The target is large ribosomal subunit protein uL30 from Xanthomonadales.

Target sequence: MAKTKATAAKTIRVRLFKSINGCQERHRVSVRALGLRKLNDVRELVDSPSVRGLVNQVSYLVRIEESA

Starting minibinder sequence: SDPRAERVDDLFDAALQALVQYPDTMDGFEAELRRLIALVSGNPEMKRLAERFGRVMRARFDEARRAGGEIDFDQRLMDDLDEIRAGLLRLARQ

The two are predicted to dock like this:
Amino acid sequence: MAKTKATAAKTIRVRLFKSINGCQERHRVSVRALGLRKLNDVRELVDSPSVRGLVNQVSYLVRIEESA
Amino acid sequence: SDPRAERVDDLFDAALQALVQYPDTMDGFEAELRRLIALVSGNPEMKRLAERFGRVMRARFDEARRAGGEIDFDQRLMDDLDEIRAGLLRLARQ
């Protein structure tokens, strides 16, 4: 089940690098919208304006990382 | 934990995540929203909040489609969503 990069939707890798405990509730909603729950969770998400907007809102909690 | 509040929170998240994952259609959001409304329909205040969730997201989706883009999950939107979510969870725990 190999995936080809040439035709697949582009993705970005996002990490929750800081705990969401004690953050404002709206920022928790943004983090949960990205599918992140626990410290150091990583998700591969479609690289879209919507996803990037969410990441920007919570950039103090979530970082975009380069693929290894 | 409170099972009703947990189900409400799960359905809210699922609806929101459907739009994040599939930003060019409301289909997934509306399906999860319908389930949320059904769950809370016995409480008129909760039902109004779930319906507001739908109205807010439809307005943003329509705006995005008119601009040829995707929903901008800006701070104002996320504030509105937090208010709705907080209200739903508060009422579910009563």

All structures and binding effects here are computed rather than measured, and they may be mistaken.

Round 1 makes three mutations in the binder: arginine 65 to glutamate, glutamate 70 to proline and arginine 85 to tyrosine. Computed binding goes down. In the starting design, Arg65 in helix 3 has no lasting contact with the target, Glu70 in a loop hydrogen bonds to the target's Ser50, and Arg85 in helix 4 grazes the target's Val29. The variant cannot be placed reliably on the target, and we cannot assign the loss to any one mutation.

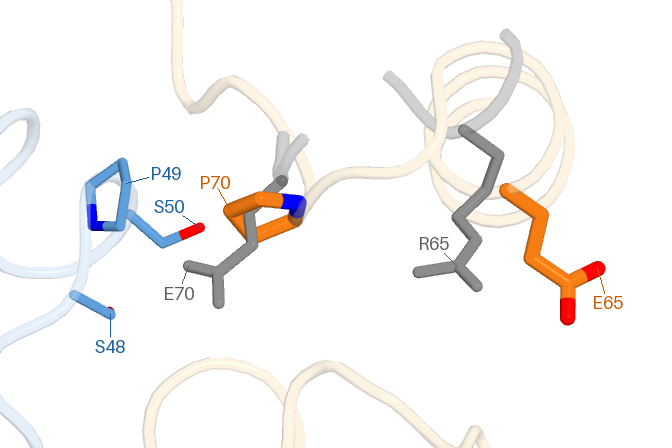
Glutamate 70 to proline and arginine 65 to glutamate, with old side chains in gray, new ones in orange and the target's Ser48, Pro49 and Ser50 in blue. The close-ups each come from a single predicted structure, whose polar contacts are dashed; only those that persist from model to model count as bonds in the text.

Round 2 changes glutamate 70 to leucine on its own, and the variant is predicted to bind much worse than the start. A leucine side chain cannot make glutamate's hydrogen bond to the target's Ser50. This loop position may prefer a polar or charged residue, though without a dependable model of the complex that is only an inference.

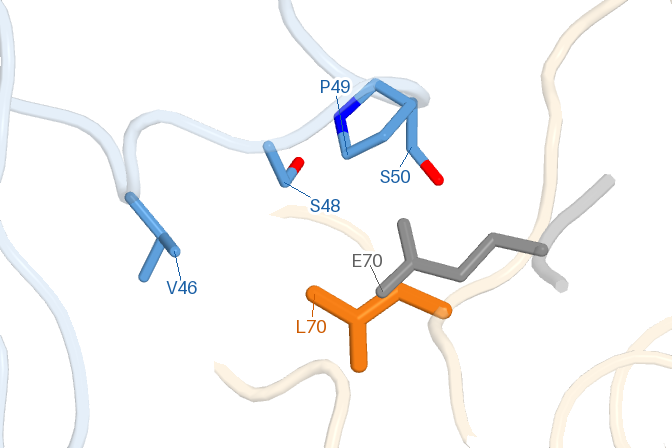
Glutamate 70 to leucine, shown with the target's Val46, Ser48, Pro49 and Ser50.

Round 3 combines valine 20 to tyrosine, phenylalanine 73 to isoleucine and methionine 78 to leucine. Computed binding falls sharply, so the start remains the running best. The original residues converge on the target's Leu54 from helix 1, the loop and helix 4, with Val20 also reaching the target's Ala33, Phe73 its Ser50, and Met78 its Val29 and Ser30. No clear binding arrangement emerges for the variant. Reshaping so much of a nonpolar cluster at once plausibly spoils its fit.

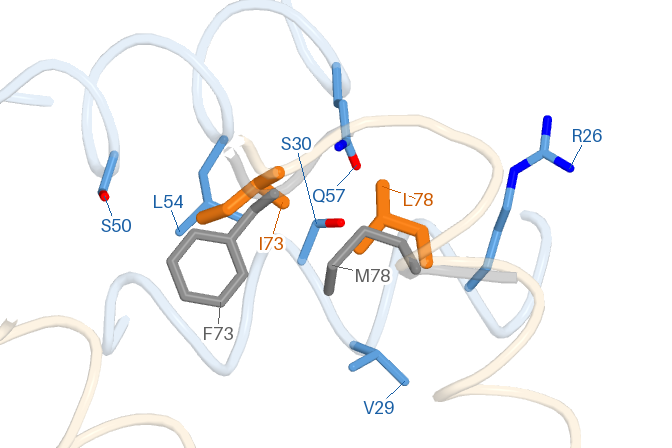
Methionine 78 to leucine and phenylalanine 73 to isoleucine, overlaid on the earlier design's pose near the target's Val29, Ser30, Ser50 and Leu54.

In round 4 the mutation is aspartate 13 to alanine, in helix 1. Computed binding goes up. Asp13 lies against the target's Arg32 and forms a salt bridge with it, while alanine keeps only the packing. Meanwhile the binder's Asp10 picks up a salt bridge to Arg32, and its Glu6 gains one to the target's Arg37. Removing one acid may let its neighbors pair more favorably with these arginines. Ala13 is carried forward in the running best.

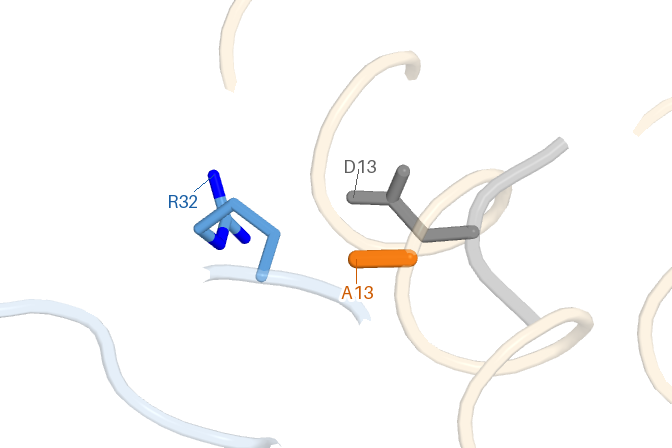
Aspartate 13 to alanine, beside the target's Arg32.

Round 5 takes alanine 13 to valine, which is predicted to bind worse than the running best. Alanine rests against the target's Arg32, whereas the valine variant's placement is uncertain. Valine is bulkier and, being branched near the backbone, less suited to a helix. Either property could account for the loss.

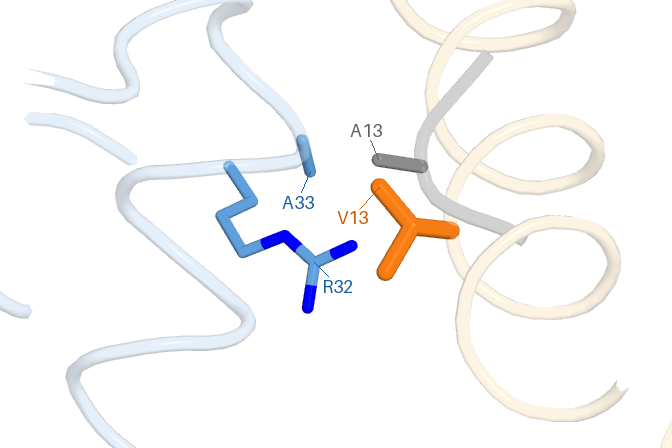
Alanine 13 to valine, with the target's Arg32 and Ala33.

Round 6 changes aspartate 10 to tyrosine, and computed binding drops steeply. In the running best, Asp10 forms salt bridges from helix 1 to the target's Arg32 and Arg37. The variant yields no trustworthy complex, but a neutral ring cannot replace that charge pairing, which is a likely reason for the result.

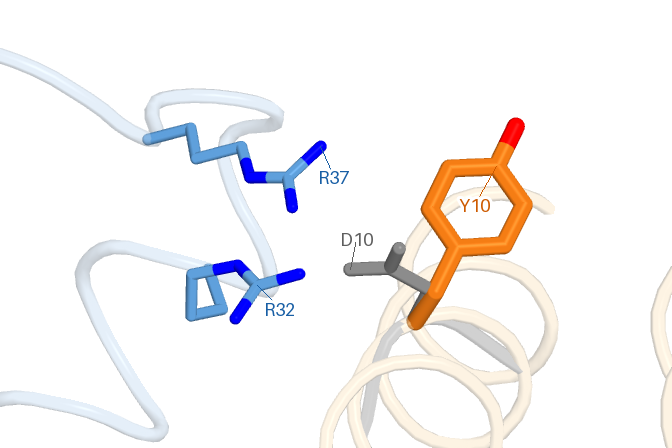
Aspartate 10 to tyrosine, superimposed on the earlier design's pose with the target's Arg32 and Arg37.

With methionine 78 to tyrosine in round 7, the design is predicted to bind far worse. Met78 nestles among the target's Arg26, Val29, Ser30 and Leu54, and where the tyrosine would sit is unresolved. A flexible methionine can follow an uneven surface, while a rigid ring with a polar tip probably cannot adapt to this one.

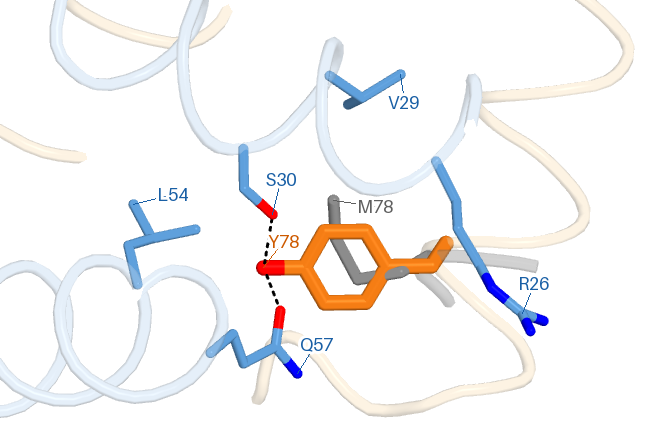
Methionine 78 to tyrosine, with the target's Arg26, Val29, Ser30, Leu54 and Gln57.

Round 8 mutates arginine 85 to alanine, and computed binding rises. In the running best, Arg85 makes a salt bridge with the target's Glu25, whereas alanine only brushes the target's Val29. The binder's Asp82 also loses its contact with Glu25, but its Asp9 gains a salt bridge to the target's Arg28. One reading is that shedding a positive charge helps against an arginine-rich surface, even at the cost of an ion pair. The running best now carries Ala13 and Ala85.

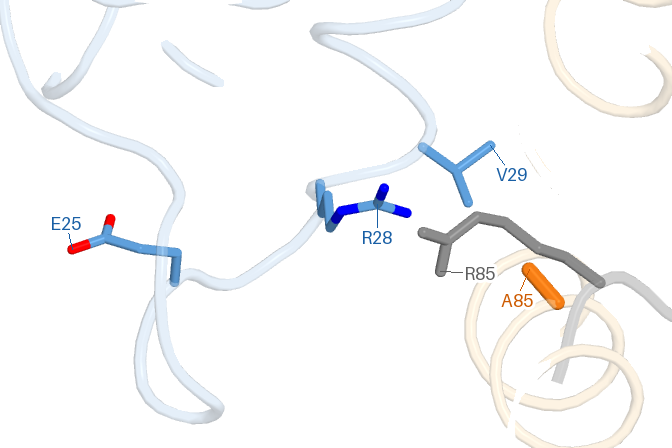
Arginine 85 to alanine, near the target's Glu25, Arg28 and Val29.

Round 9 changes glutamine 17 to glutamate in helix 1. The variant is predicted to bind worse. Both side chains lie against the target's Ala33 and Gly35, but only glutamine hydrogen bonds to the backbone of the target's Arg32. An amide can donate a hydrogen bond to a backbone carbonyl and a carboxylate cannot, which may explain why such similar shapes fare differently.

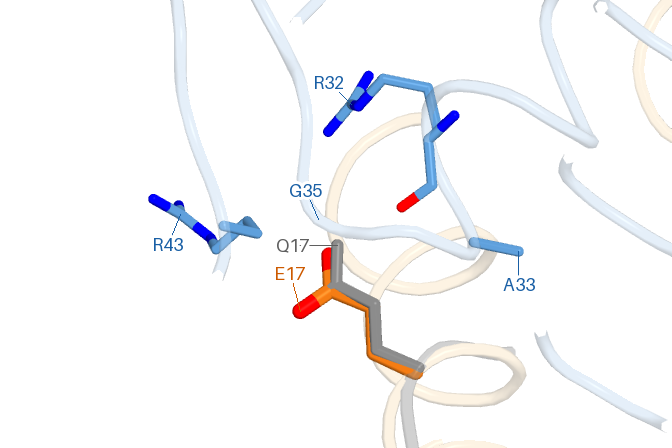
Glutamine 17 to glutamate, with the target's Arg32, Ala33, Gly35 and Arg43.

Round 10, methionine 78 to histidine, lowers computed binding. In the model of the current running best, Met78 leans on the target's Gln57. Histidine instead contacts the target's Arg26 and His27 and hydrogen bonds to the Arg26 backbone. The new polar contact apparently does not make up for the loss of methionine's nonpolar packing.

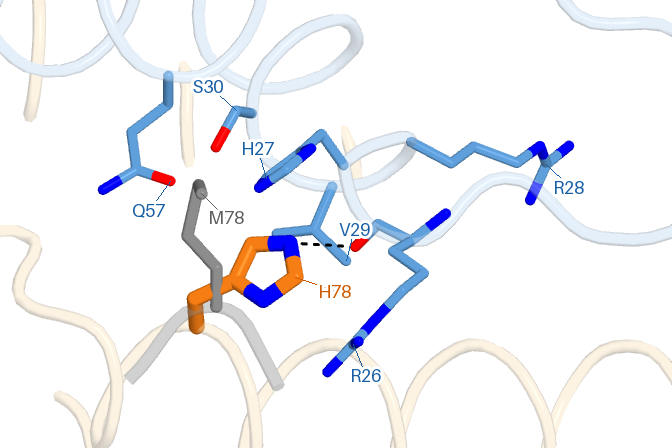
Methionine 78 to histidine, with target residues including Arg26, His27 and Gln57.

Round 11 changes aspartate 10 to glutamate. Computed binding goes down by a large margin. The charge is the same, yet the salt bridges to the target's Arg32 and Arg37 give way to glancing contacts. Glutamate is one carbon longer, and the extra length seems to put its carboxylate out of position.

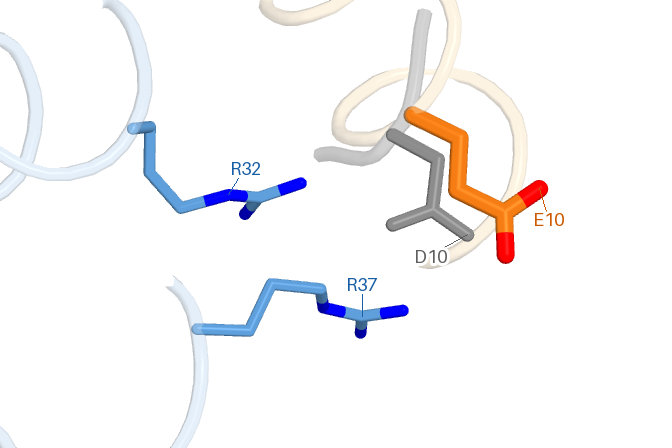
Aspartate 10 to glutamate, beside the target's Arg32 and Arg37.

In round 12, leucine 16 to histidine gives a design predicted to bind much worse. Leu16, in helix 1, sits against the target's Ala33, whose methyl group offers nothing for a polar ring to hydrogen bond with. The variant has no well-defined position on the target, so loss of this hydrophobic match is only a likely explanation.

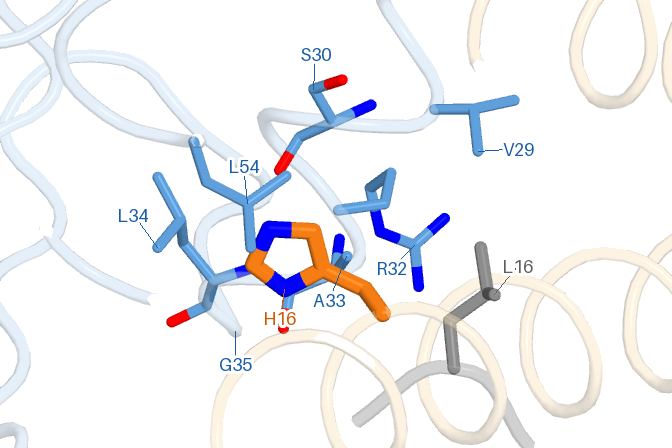
Leucine 16 to histidine, overlaid on the earlier design's pose with the target's Ala33 and surrounding residues.

Round 13 brings together aspartate 10 to tryptophan, leucine 16 to lysine and glutamine 17 to glutamate. Computed binding declines steeply, and the complex cannot be modelled with any certainty. The mutations remove the acid that pairs with the target's Arg32 and Arg37, put a charge where leucine meets its Ala33, and replace the amide that bonds to its backbone. Glu17 is already unfavorable alone, but the shares of the other two cannot be separated.

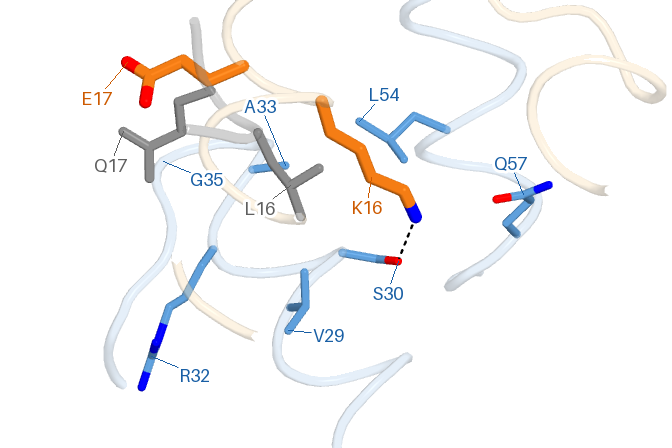
Glutamine 17 to glutamate and leucine 16 to lysine, with target residues including Arg32, Ala33 and Gly35.

Round 14 brings together isoleucine 71 to tyrosine, phenylalanine 73 to tyrosine and aspartate 82 to glycine. This design is predicted to bind far better. In the loop, Tyr71 keeps the backbone hydrogen bond to the target's Ser50. Tyr73 covers the target's Ser50 and Leu54 as phenylalanine does, and its backbone regains a hydrogen bond to the target's Gln57 that is present in the starting design. In helix 4, Gly82, like Asp82, only skims the target.

Elsewhere, the binder's Gln75 settles against the target's Arg26, and the binder's Ala86 against the target's Glu25. The binder's Glu70 trades its hydrogen bond to Ser50 for packing against the target's Pro49, so that bond appears dispensable. Removing an acid near Glu25 may help helix 4 settle, but no single mutation can take the credit. All three join the running best.

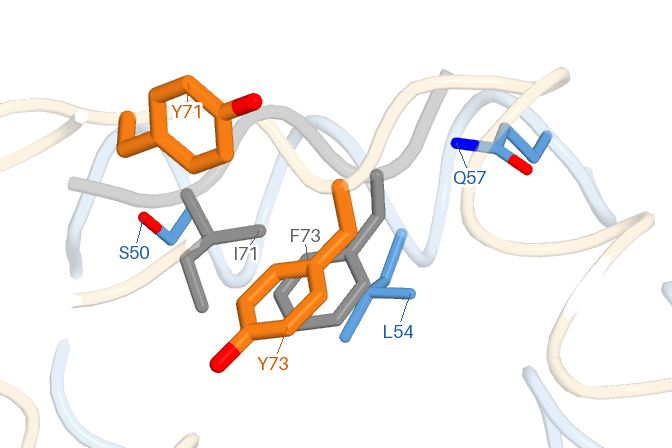
Phenylalanine 73 to tyrosine and isoleucine 71 to tyrosine, with the target's Ser50, Leu54 and Gln57.

Round 15 changes leucine 16 to glutamate, and computed binding falls a long way. Leucine covers the target's Ala33, while the glutamate variant finds no convincing placement. Although the target has many arginines, this particular spot is nonpolar, and burying a charge there is probably costly. The histidine and lysine variants are consistent with that reading.

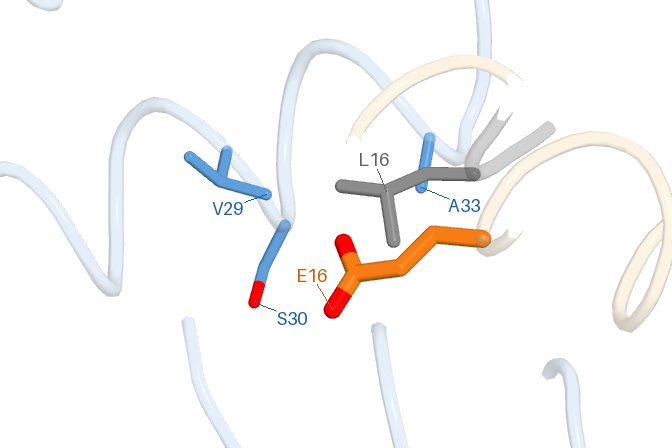
Leucine 16 to glutamate, with the target's Val29, Ser30 and Ala33.

For round 16, aspartate 10 to arginine, the prediction is much worse binding. The salt bridges to the target's Arg32 and Arg37 disappear, and Arg10 makes no persistent contact, as we would expect if like charges repel. The binder's Asp9 also loses its salt bridge to the target's Arg28 and lies against Arg32. New packing between the binder's Leu81 and the target's Val29 evidently does not compensate.

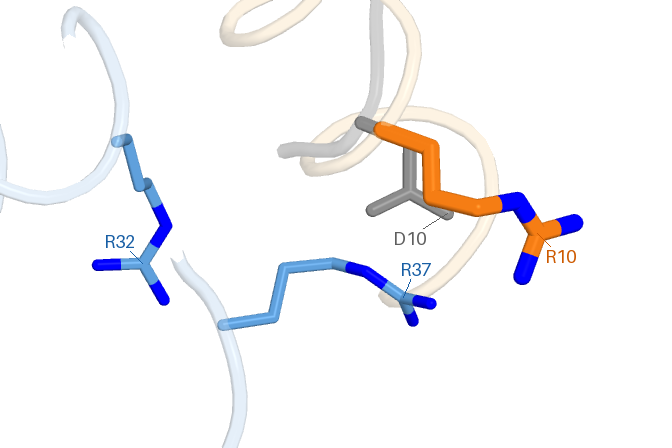
Aspartate 10 to arginine, with the target's Arg32 and Arg37.

Round 17 mutates aspartate 9 to glycine in helix 1. Computed binding goes down sharply. Asp9 forms salt bridges with the target's Arg28 and Arg32, whereas glycine hardly reaches Arg32. The lost charge pairing is the simplest explanation, and glycine may also loosen the helix.

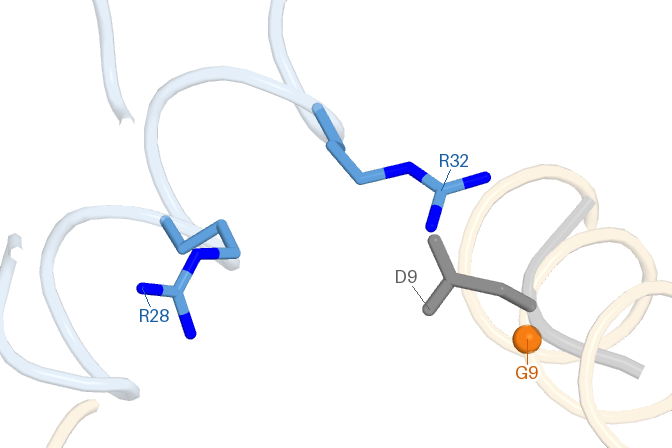
Aspartate 9 to glycine, beside the target's Arg28 and Arg32.

The best design overall is the one from round 14, which has a confidently modelled interface and is predicted to bind far better than the start. It carries aspartate 13 to alanine, isoleucine 71 to tyrosine, phenylalanine 73 to tyrosine, aspartate 82 to glycine and arginine 85 to alanine.

Final sequence: SDPRAERVDDLFAAALQALVQYPDTMDGFEAELRRLIALVSGNPEMKRLAERFGRVMRARFDEARRAGGEYDYDQRLMDDLGEIAAGLLRLARQ

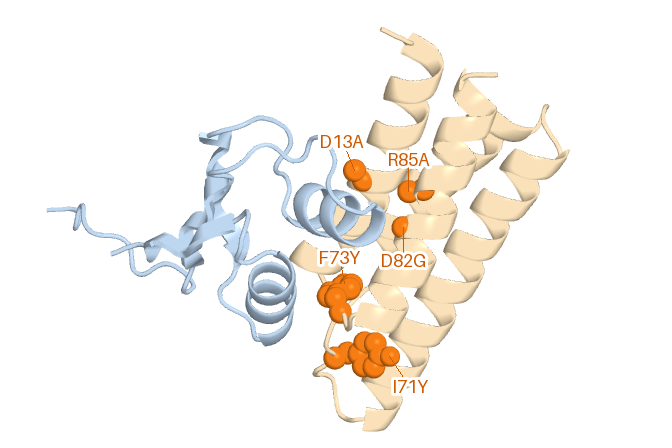
The whole final complex, with the target in pale blue, the binder in pale orange and the side chains that differ from the start as orange spheres.

Against this target, the predictions favor precisely placed acids on the binder's helix 1, with Asp9 facing the target's Arg28 and Arg32, and Asp10 facing its Arg32 and Arg37. Position 10 appears to need aspartate's length as well as its charge. A turn further along, at position 13, a small alanine does better than either aspartate or valine.

Beside these charges, the models favor nonpolar packing. The binder's Phe12, Leu16, Val20 and flexible Met78 cover the patch formed by the target's Val29, Ala33 and Leu54, and neutral Gln17 is preferred to glutamate beside the target's Gly35. In the binder's loop, Glu70 meets the target's Pro49, the ring of Tyr73 lies on its Ser50 and Leu54, and the backbones of Tyr71 and Tyr73 bond to its Ser50 and Gln57, respectively. On helix 4, Gln75 and Asp79 engage the target's Arg26, Ala86 meets its Glu25, and alanine is favored over arginine at position 85. Tyr71, Tyr73 and Gly82 are supported only as a set.

The predictions argue against removing the binder's acid at position 9, replacing aspartate at 10, putting a polar or charged residue at 16, using leucine at 70, or exchanging methionine at 78 for a polar ring. They also caution against judging a mutation by one contact, since computed binding can go up when a salt bridge is lost and down when a hydrogen bond is gained.